Side-chain swaps in an antibody Fv against a RusA family endodeoxyribonuclease

The target is a bacterial RusA family crossover junction endodeoxyribonuclease.

Target sequence: MIELPITPVPKPRMTRADRWKQRECVIRYWEFKDNIRSEFHDNNYTFPVPAHVIFLMPIPQSWSQKKQQKMLGQPHLQRPDKDNLEKAILDALFEEDSHVWDGRVSKFWSRTGKILIKEITPCCYIFD

Starting Fv, numbered sequentially along each chain: VH: EVKLVESGGGLVQPGGSLRLSCATSGFDFDTLNMAWVRQPPGKALEWLAFIRHYYRRGTTDYSASVKGRFTISRDNSQSILYLQMNTLRAEDSATYYCARGKGTYGILAYWGQGTLVTVSA VL: QVLMTQTPLSLPVSLGDQASISCRSSQSLVDSDGNSYLEWYLQKPGQSPKLLIYKADYRQSGVPDRFSGSGSGTDFTLKISRVEAEDLGVYYCFQSLKSPYTFGGGTKLEIK

Backbone model:
């Protein structure tokens, strides 16, 4: 199982203005991709196919202790969307990702931002 | 393989100037923060200067001990980090390390072997 | 500027002992991502520093699992479960959240 101590960052919607004045979300996205590449390189990781990619989203410090305790480990039911998070990690690792044909994506509340990647059994598809 | 090799150290008089270089290879230099750290003989490490990757437009930060005297810069086309040291003092005598960043903020993951600077009256 | 205080300054051990080194920051090192931006470095005699632990409790690639970091906010600990001869040297904590970034004063791990 791969553990990445990197807070998940979604792929932003790119605009023409970003070529001239990059928004903070775009800068964070590029930094995120470089962090992912560095972790894979430093640890000699290979992205498994199929994989379960689990995004651990950091609980806001502004929440009450009661709310923080209640939400820890629960499904993350807010933006960013899981498909944008998956897109960001795949864009970091691959120029083209058509070989990534199967997998699972989940997101949960956590004390710290992390990404977990584990190999799973391929889906069985029945043909007639 | 990540490599950082410092050069340009040596003996210099007080008030003099010296330019250190750090040649890098084995990583995408443009996208990474870089730093200089020094260590006087027998003393603790001291962080000196930091220069951000090109997404953050190469902005810089300095320790109070060197601000206004030292200038960190980078040549992304050659993958070289520089430290221009002016108005050198005896207390600037140290081994100077080049370091490569990791992630955001000031984390330093890979270090060169250092270059010795001696400021002697 | 964030002040980093390490204790002890010198830590004599026998090989195979547990070792524990403390680091305290004058300000919280927690960012909005929930991580504490505190690193541990080892500098062996005659060598450059080497990253052991980043973000308080993550081991750098190639670092043995007998090294562990813990703590959050302002109080941090590096533990070595069984000291080996190759672990001897000077340990530094480093805060990486707020520029200017700062090292602790160092802790020399040496044979008793």
């Amino acid at each position: 199982m791969i553990e990445l101590p990197i807070t998940p960052v979604p792929k932003p919607r790119m605009t023409r203005a970003d070529r001239w004045k990059q928004r903070e979300c775009v800068i964070r996205y590029w930094e995120f991709k470089d962090n992912i590449r560095s972790e894979f390189h430093d640890n000699n990781y290979t992205f498994p196919v199929p994989a379960h990619v689990i995004f651990l989203m950091p609980i806001p410090q502004s929440w009450s202790q009661k709310k923080q305790q209640k939400m820890l480990g629960q499904p993350h039911l807010q933006r960013p969307d899981k498909d944008n998070l998956e897109k960001a990690i795949l864009d970091a690792l691959f120029e083209e990702d058509s070989h990534v044909w199967d997998g699972r994506v989940s997101k949960f509340w956590s004390r710290t931002g992390k990404i977990l990647i584990k190999e799973i059994t391929p889906c069985c598809y029945i043909f007639d | 393989e990540v490599k950082l090799v410092e050069s340009g150290g040596g003996l210099v008089q007080p008030g003099g100037s010296l330019r250190l270089s750090c040649a890098t290879s084995g990583f995408d230099f443009d996208t990474l923060n870089m730093a200089w750290v020094r260590q006087p003989p027998g003393k603790a490490l001291e962080w000196l200067a930091f220069i951000r990757h090109y997404y953050r437009r190469g902005t810089t930060d300095y320790s109070a001990s060197v601000k206004g005297r030292f200038t960190i810069s980078r040549d992304n086309s050659q993958s070289i980090l520089y430290l221009q040291m002016n108005t050198l003092r005896a207390e600037d005598s140290a081994t100077y390390y080049c370091a490569r960043g990791k992630g955001t903020y000031g984390i330093l993951a890979y270090w060169g072997q250092g270059t010795l600077v001696t400021v002697s009256a | 500027q964030v002040l980093m205080t390490q204790t002890p300054l010198s830590l004599p051990v026998s090989l195979g002992d547990q070792a524990s080194i403390s680091c305290r920051s004058s300000q919280s090192l927690v960012d909005s991502d929930g991580n504490s931006y505190l690193e541990w470095y080892l500098q062996k005699p005659g060598q450059s520093p080497k990253l052991l632990i980043y973000k308080a409790d993550y081991r750098q690639s190639g670092v043995p699992d007998r090294f562990s970091g813990s703590g959050s906010g302002t109080d941090f600990t590096l533990k070595i479960s069984r000291v080996e001869a190759e672990d001897l040297g000077v340990y530094y904590c480093f805060q990486s959240l707020k520029s200017p970034y700062t090292f602790g004063g160092g802790t020399k791990l040496e044979i008793k």

All structures and binding effects described here come from computation rather than measurement.

The first design makes the swap L:D33K (L: marks the light chain, H: the heavy chain, and target residues have no prefix). Computed binding goes down sharply. In CDR-L1, L:D33 hydrogen-bonds to T7, rests against it and pairs its backbone with G113. With lysine, the complex cannot be modelled reliably, so the new contacts are unknown. A long, positive side chain probably cannot replace the short acceptor beside T7.

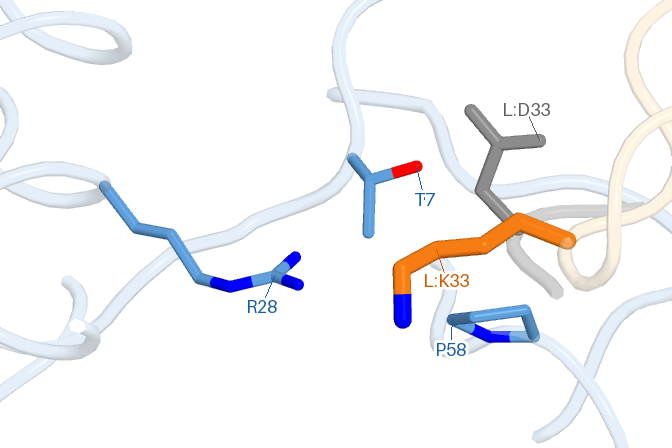
L:D33K near T7, R28 and P58, with the old side chain gray, the new one orange and target residues blue. Each close-up shows one of several predicted models, with close polar atoms joined by dashes; some don't hold up in repeat predictions, and the text doesn't count them.

Next door, L:G34K also makes the modelled interaction much weaker. The glycine only grazes P58, R111 and T112, and the lysine variant finds no dependable binding position. This part of the loop may need glycine's small size or backbone freedom.

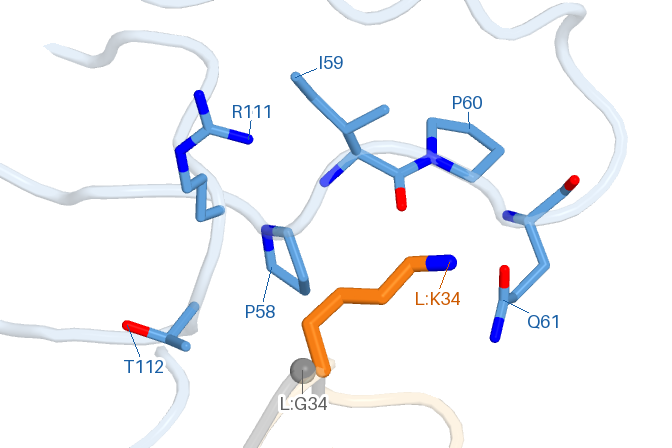
L:G34K beside target residues P58, I59, P60, Q61, R111 and T112.

In CDR-H2, H:Y55D has a strongly negative predicted effect. The tyrosine lies against W30, on a target helix, whereas the placement of the aspartate variant is uncertain. Aspartate likely fails to replace the aromatic packing, and it brings negative charge toward an already acidic surface.

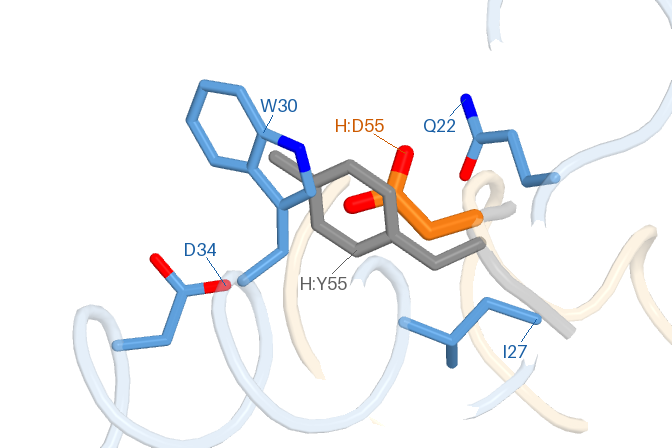
H:Y55D, overlaid on the earlier design's pose, with Q22, I27, W30 and D34.

The design with H:R56V scores far below the starting Fv. This CDR-H2 arginine forms salt bridges with E24 and E31 and packs against I27 and E31. No trustworthy pose emerges with valine, which is hydrophobic but lacks both the reach and the charge to pair with the glutamates.

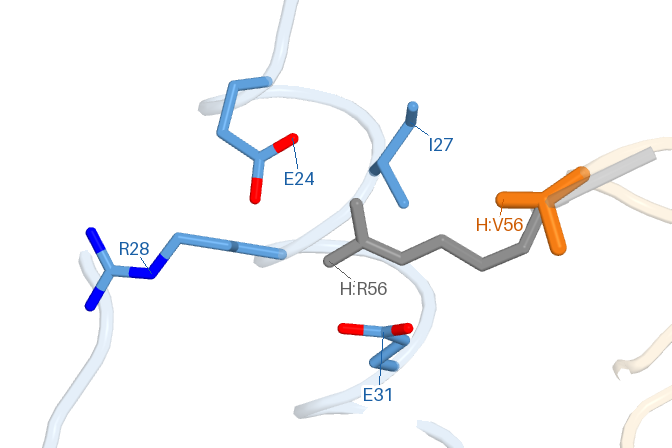
H:R56V, overlaid on the earlier design's pose, with E24, I27, R28 and E31.

With H:R56G, computed binding again falls steeply. Glycine removes the side chain that bridges E24 and E31, and the pose is once more unresolved. Since both replacements fare badly, the likely cause is the loss of arginine rather than a clash from valine. The starting Fv remains the working design.

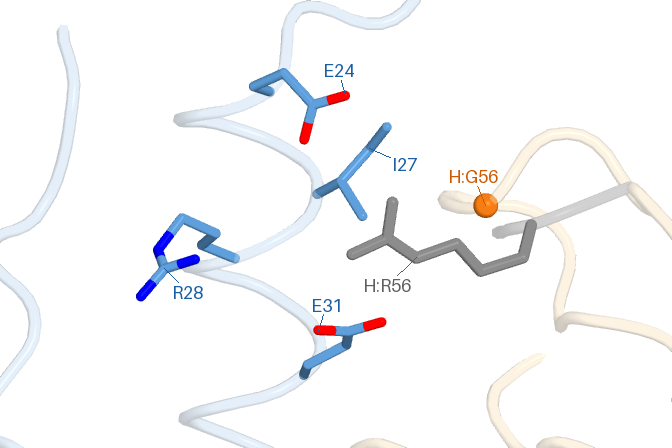
H:R56G facing target residues E24, I27, R28 and E31.

At the edge of CDR-L2, L:S61G makes the modelled interaction stronger. The serine touches D42 and hydrogen-bonds to its backbone, while glycine merely brushes D42 and N43. However, neighbouring L:Q60 gains a hydrogen bond to D42, and farther away H:T31 loses its packing on D34. Glycine may let the loop present the glutamine more favorably. This becomes the working design.

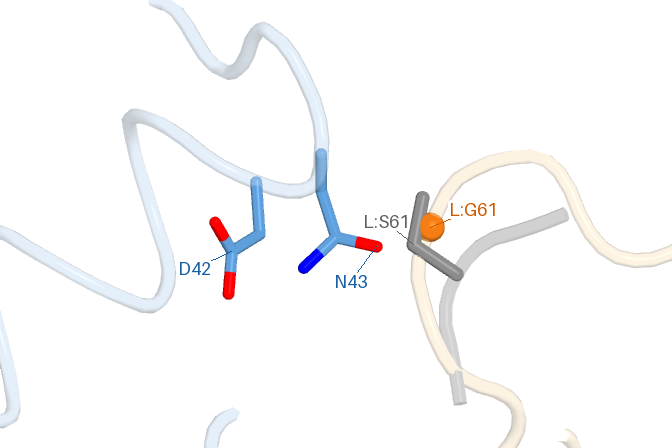
L:S61G next to target residues D42 and N43.

On that background, L:G34L has a negative predicted effect. Where glycine hardly reaches R111 and T112, leucine packs against both, as well as P58 and Q61. Yet L:D31 loses its backbone hydrogen bond to Q61. The added bulk may displace the loop, so more contact need not mean a better fit.

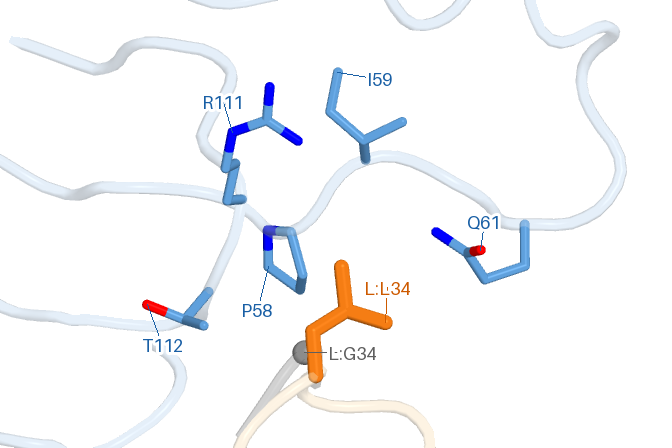
L:G34L among target residues P58, I59, Q61, R111 and T112.

One position along CDR-L1, L:N35L sends computed binding up substantially. The asparagine makes only glancing contact with P5, T112 and G113. Leucine settles against P5 and T112, while L:K55 gains packing on P5 and L:Q60 on D42. The proline ring and threonine methyl group plausibly suit a nonpolar partner better than an amide. The swap joins L:S61G in the working design.

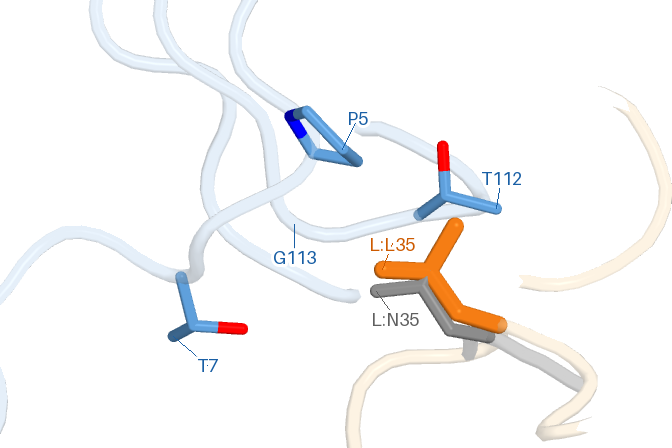
L:N35L with target residues P5, T7, T112 and G113.

The modelled interaction gets much weaker with L:Y58L. In CDR-L2, this tyrosine hydrogen-bonds to E3 and K114 and packs against E3 and P5. Leucine keeps only the P5 contact. Hydrophobicity alone appears insufficient here, where tyrosine offers both a ring for packing and a hydroxyl for the charged neighbours.

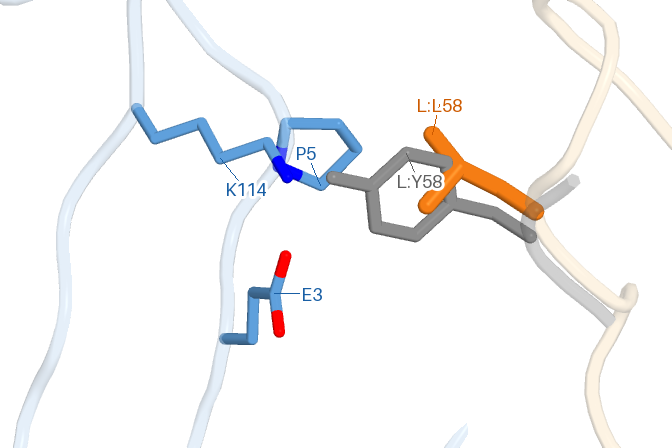
L:Y58L near target residues E3, P5 and K114.

At the end of CDR-H3, H:Y110T leaves computed binding essentially unchanged. The tyrosine hydrogen-bonds to D42, whereas the shorter threonine makes no lasting target contact. Meanwhile H:R100 gains a salt bridge with D42, which may offset the loss. The working design keeps its tyrosine.

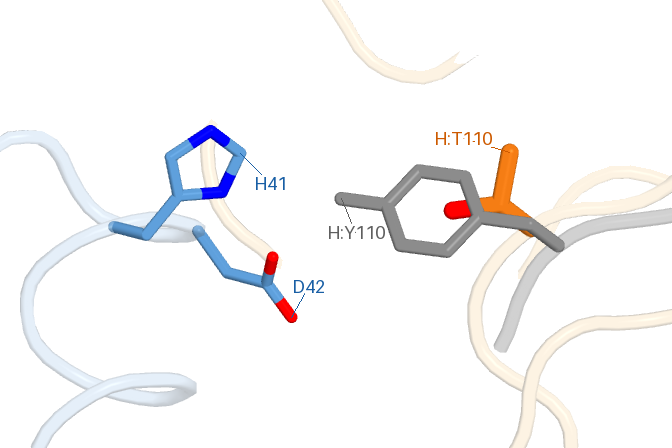
H:Y110T beside target residues H41 and D42.

The reversion L:G61S scores below the working design. Serine turns glycine's faint contact with D42 and N43 into a hydrogen bond to the D42 backbone, but L:Q60 loses both its hydrogen bond and its packing on D42. The glutamine's contacts seem worth more than the serine's, and glycine stays.

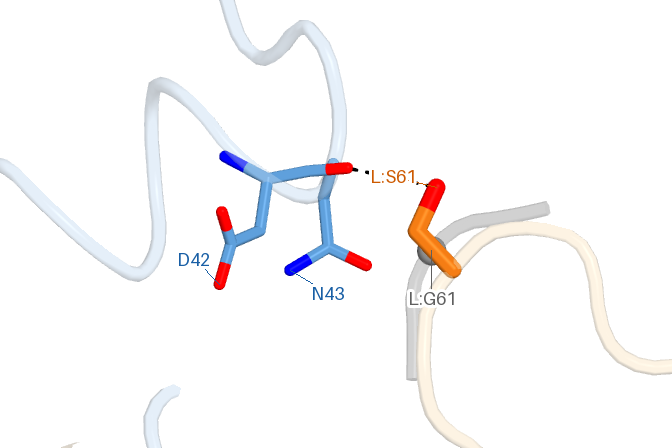
L:G61S with target residues D42 and N43.

Within CDR-H3, H:G106A has a positive predicted effect. Neither glycine nor alanine touches the target consistently, but the neighbours change. The backbones of H:G103 and H:T104 gain hydrogen bonds to the target's S38 and N35, respectively, and H:Y105 packs on that same asparagine. H:K102 gives up its salt bridge with E39. Alanine restricts the backbone and may favor a loop shape that fits the target helix. The working design takes on this swap.

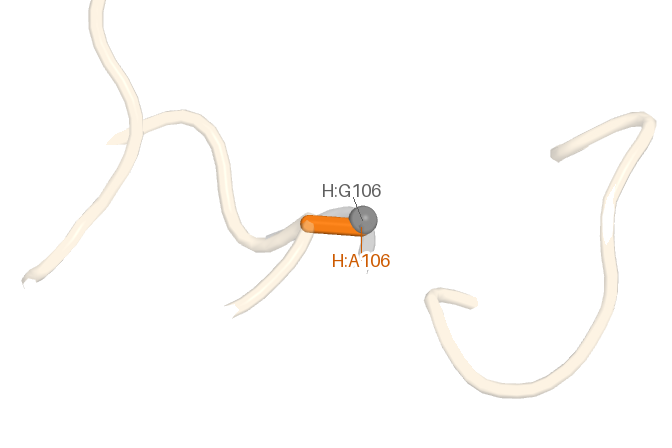
H:G106A, with no target residue near enough to be drawn.

When L:G61S is tried on this updated background, computed binding goes down again. Unlike glycine, serine packs on D42 and bonds to its backbone. Once more L:Q60 loses its hydrogen bond and packing there, and now H:Y110 loses its packing on D42 too. The repeated pattern suggests that a residue must be judged together with its neighbours.

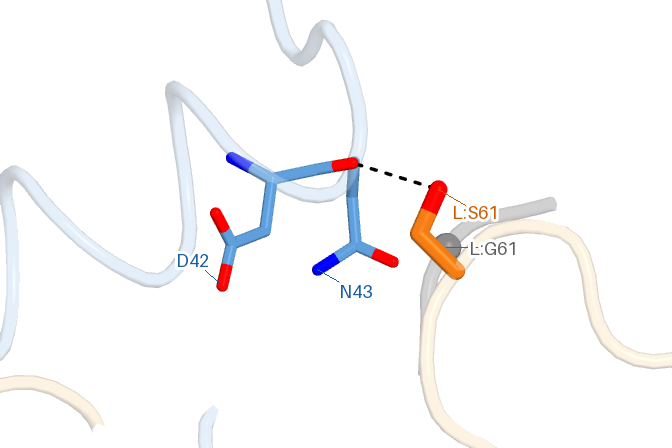
L:G61S in the updated design, alongside D42 and N43.

In CDR-H1, the predicted effect of H:T31Y is about neutral. Threonine and tyrosine both just skim D34, so the larger ring adds little. H:Y55 loses its hydrogen bond and packing on D34, and the contacts do not explain why that costs so little. Threonine is retained.

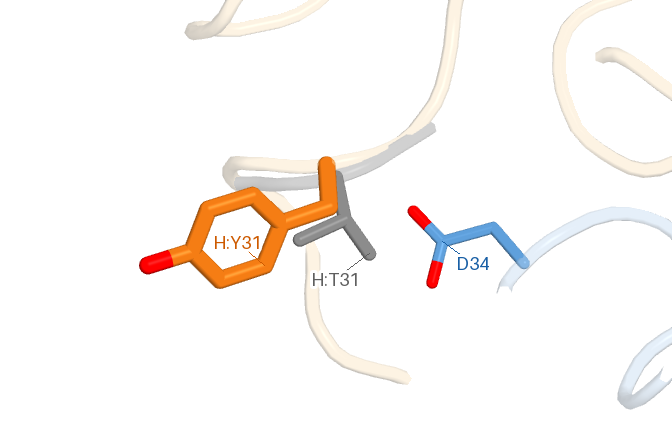
H:T31Y near target residue D34.

Shortening a CDR-L1 side chain with L:L35V makes the modelled interaction weaker. Leucine spans P5 and T112, but valine reaches only T112. Although framework residue L:Y54 picks up packing on P5, H:G103 loses its backbone bond to S38 and H:Y110 its packing on D42. The site appears to need leucine's length as well as its nonpolar character.

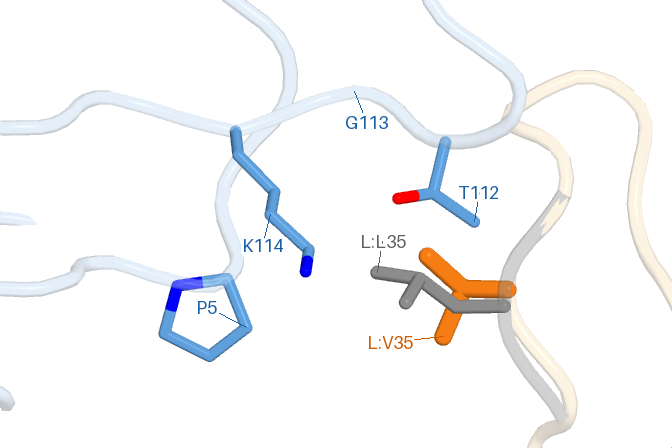
L:L35V with target residues P5, T112, G113 and K114.

The design carrying L:G34I scores far below the working design. Isoleucine presses against Q61, R111 and T112, where glycine makes at most slight contact, and no lost interaction accounts for the drop. With lysine and leucine also unfavorable, crowding or backbone strain is a reasonable inference.

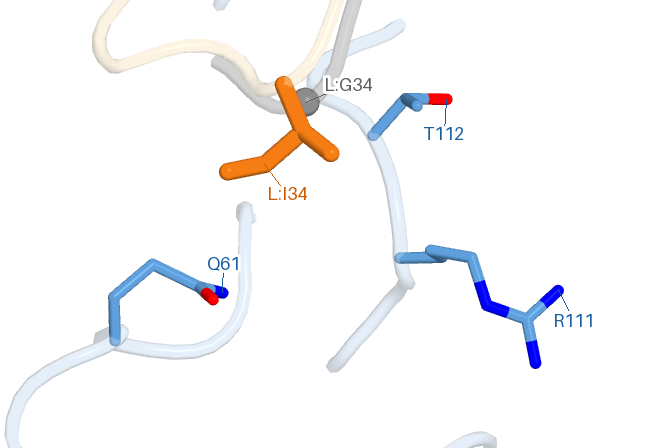
L:G34I against target residues Q61, R111 and T112.

For L:D31Y, also in CDR-L1, computed binding stays about level. The aspartate's backbone hydrogen-bonds to Q61, while tyrosine has no persistent target contact. That bond seems dispensable, so its loss probably does not by itself explain the L:G34L result. The swap is not kept.

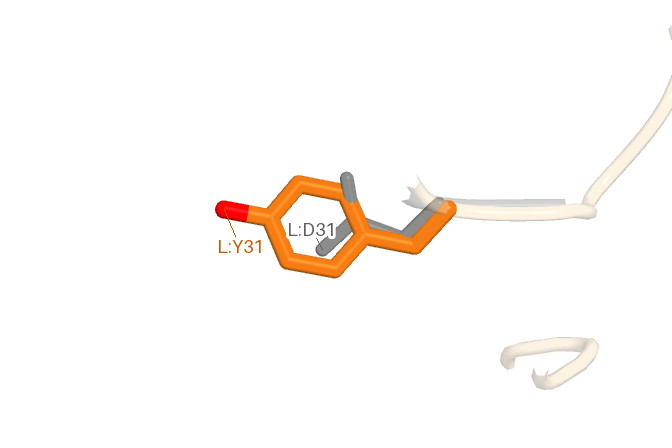
L:D31Y, with no target residue within drawing range.

The best design combines L:S61G, L:N35L and H:G106A. Its predicted binding is far above that of the starting Fv, and its interface is modelled with confidence.

Final sequence: VH: EVKLVESGGGLVQPGGSLRLSCATSGFDFDTLNMAWVRQPPGKALEWLAFIRHYYRRGTTDYSASVKGRFTISRDNSQSILYLQMNTLRAEDSATYYCARGKGTYAILAYWGQGTLVTVSA VL: QVLMTQTPLSLPVSLGDQASISCRSSQSLVDSDGLSYLEWYLQKPGQSPKLLIYKADYRQGGVPDRFSGSGSGTDFTLKISRVEAEDLGVYYCFQSLKSPYTFGGGTKLEIK

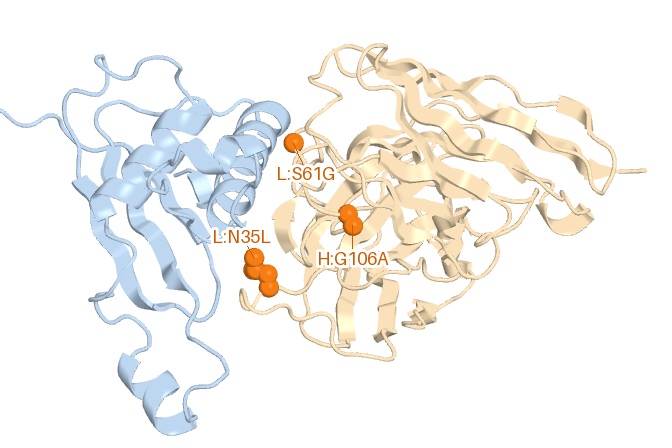
The whole final complex, with the target pale blue, the binder pale orange and side chains that differ from the start as orange spheres.

Against the target's acidic helical face, the predictions favor a long, positive side chain at H:R56 to bridge E24 and E31, and an aromatic ring at H:Y55 against W30. Around P5, they favor leucine at L:35, long enough to span P5 and T112, and tyrosine at L:58, which combines packing with hydrogen bonds to E3 and K114. Aspartate is preferred over lysine at L:33, where the backbone pairs with G113.

Small residues appear to matter through loop shape. Glycine at L:61 goes with L:Q60 engaging D42, which H:K102 and H:Y110 also contact, and alanine at H:106 goes with CDR-H3 meeting the target's N35 and S38. H:31, H:110 and L:31 each tolerate the swap tried, without gain. The predictions argue against bulky residues at L:34, serine at L:61, a shorter or polar side chain at L:35, and giving up the arginine at H:56 or the tyrosines at H:55 and L:58.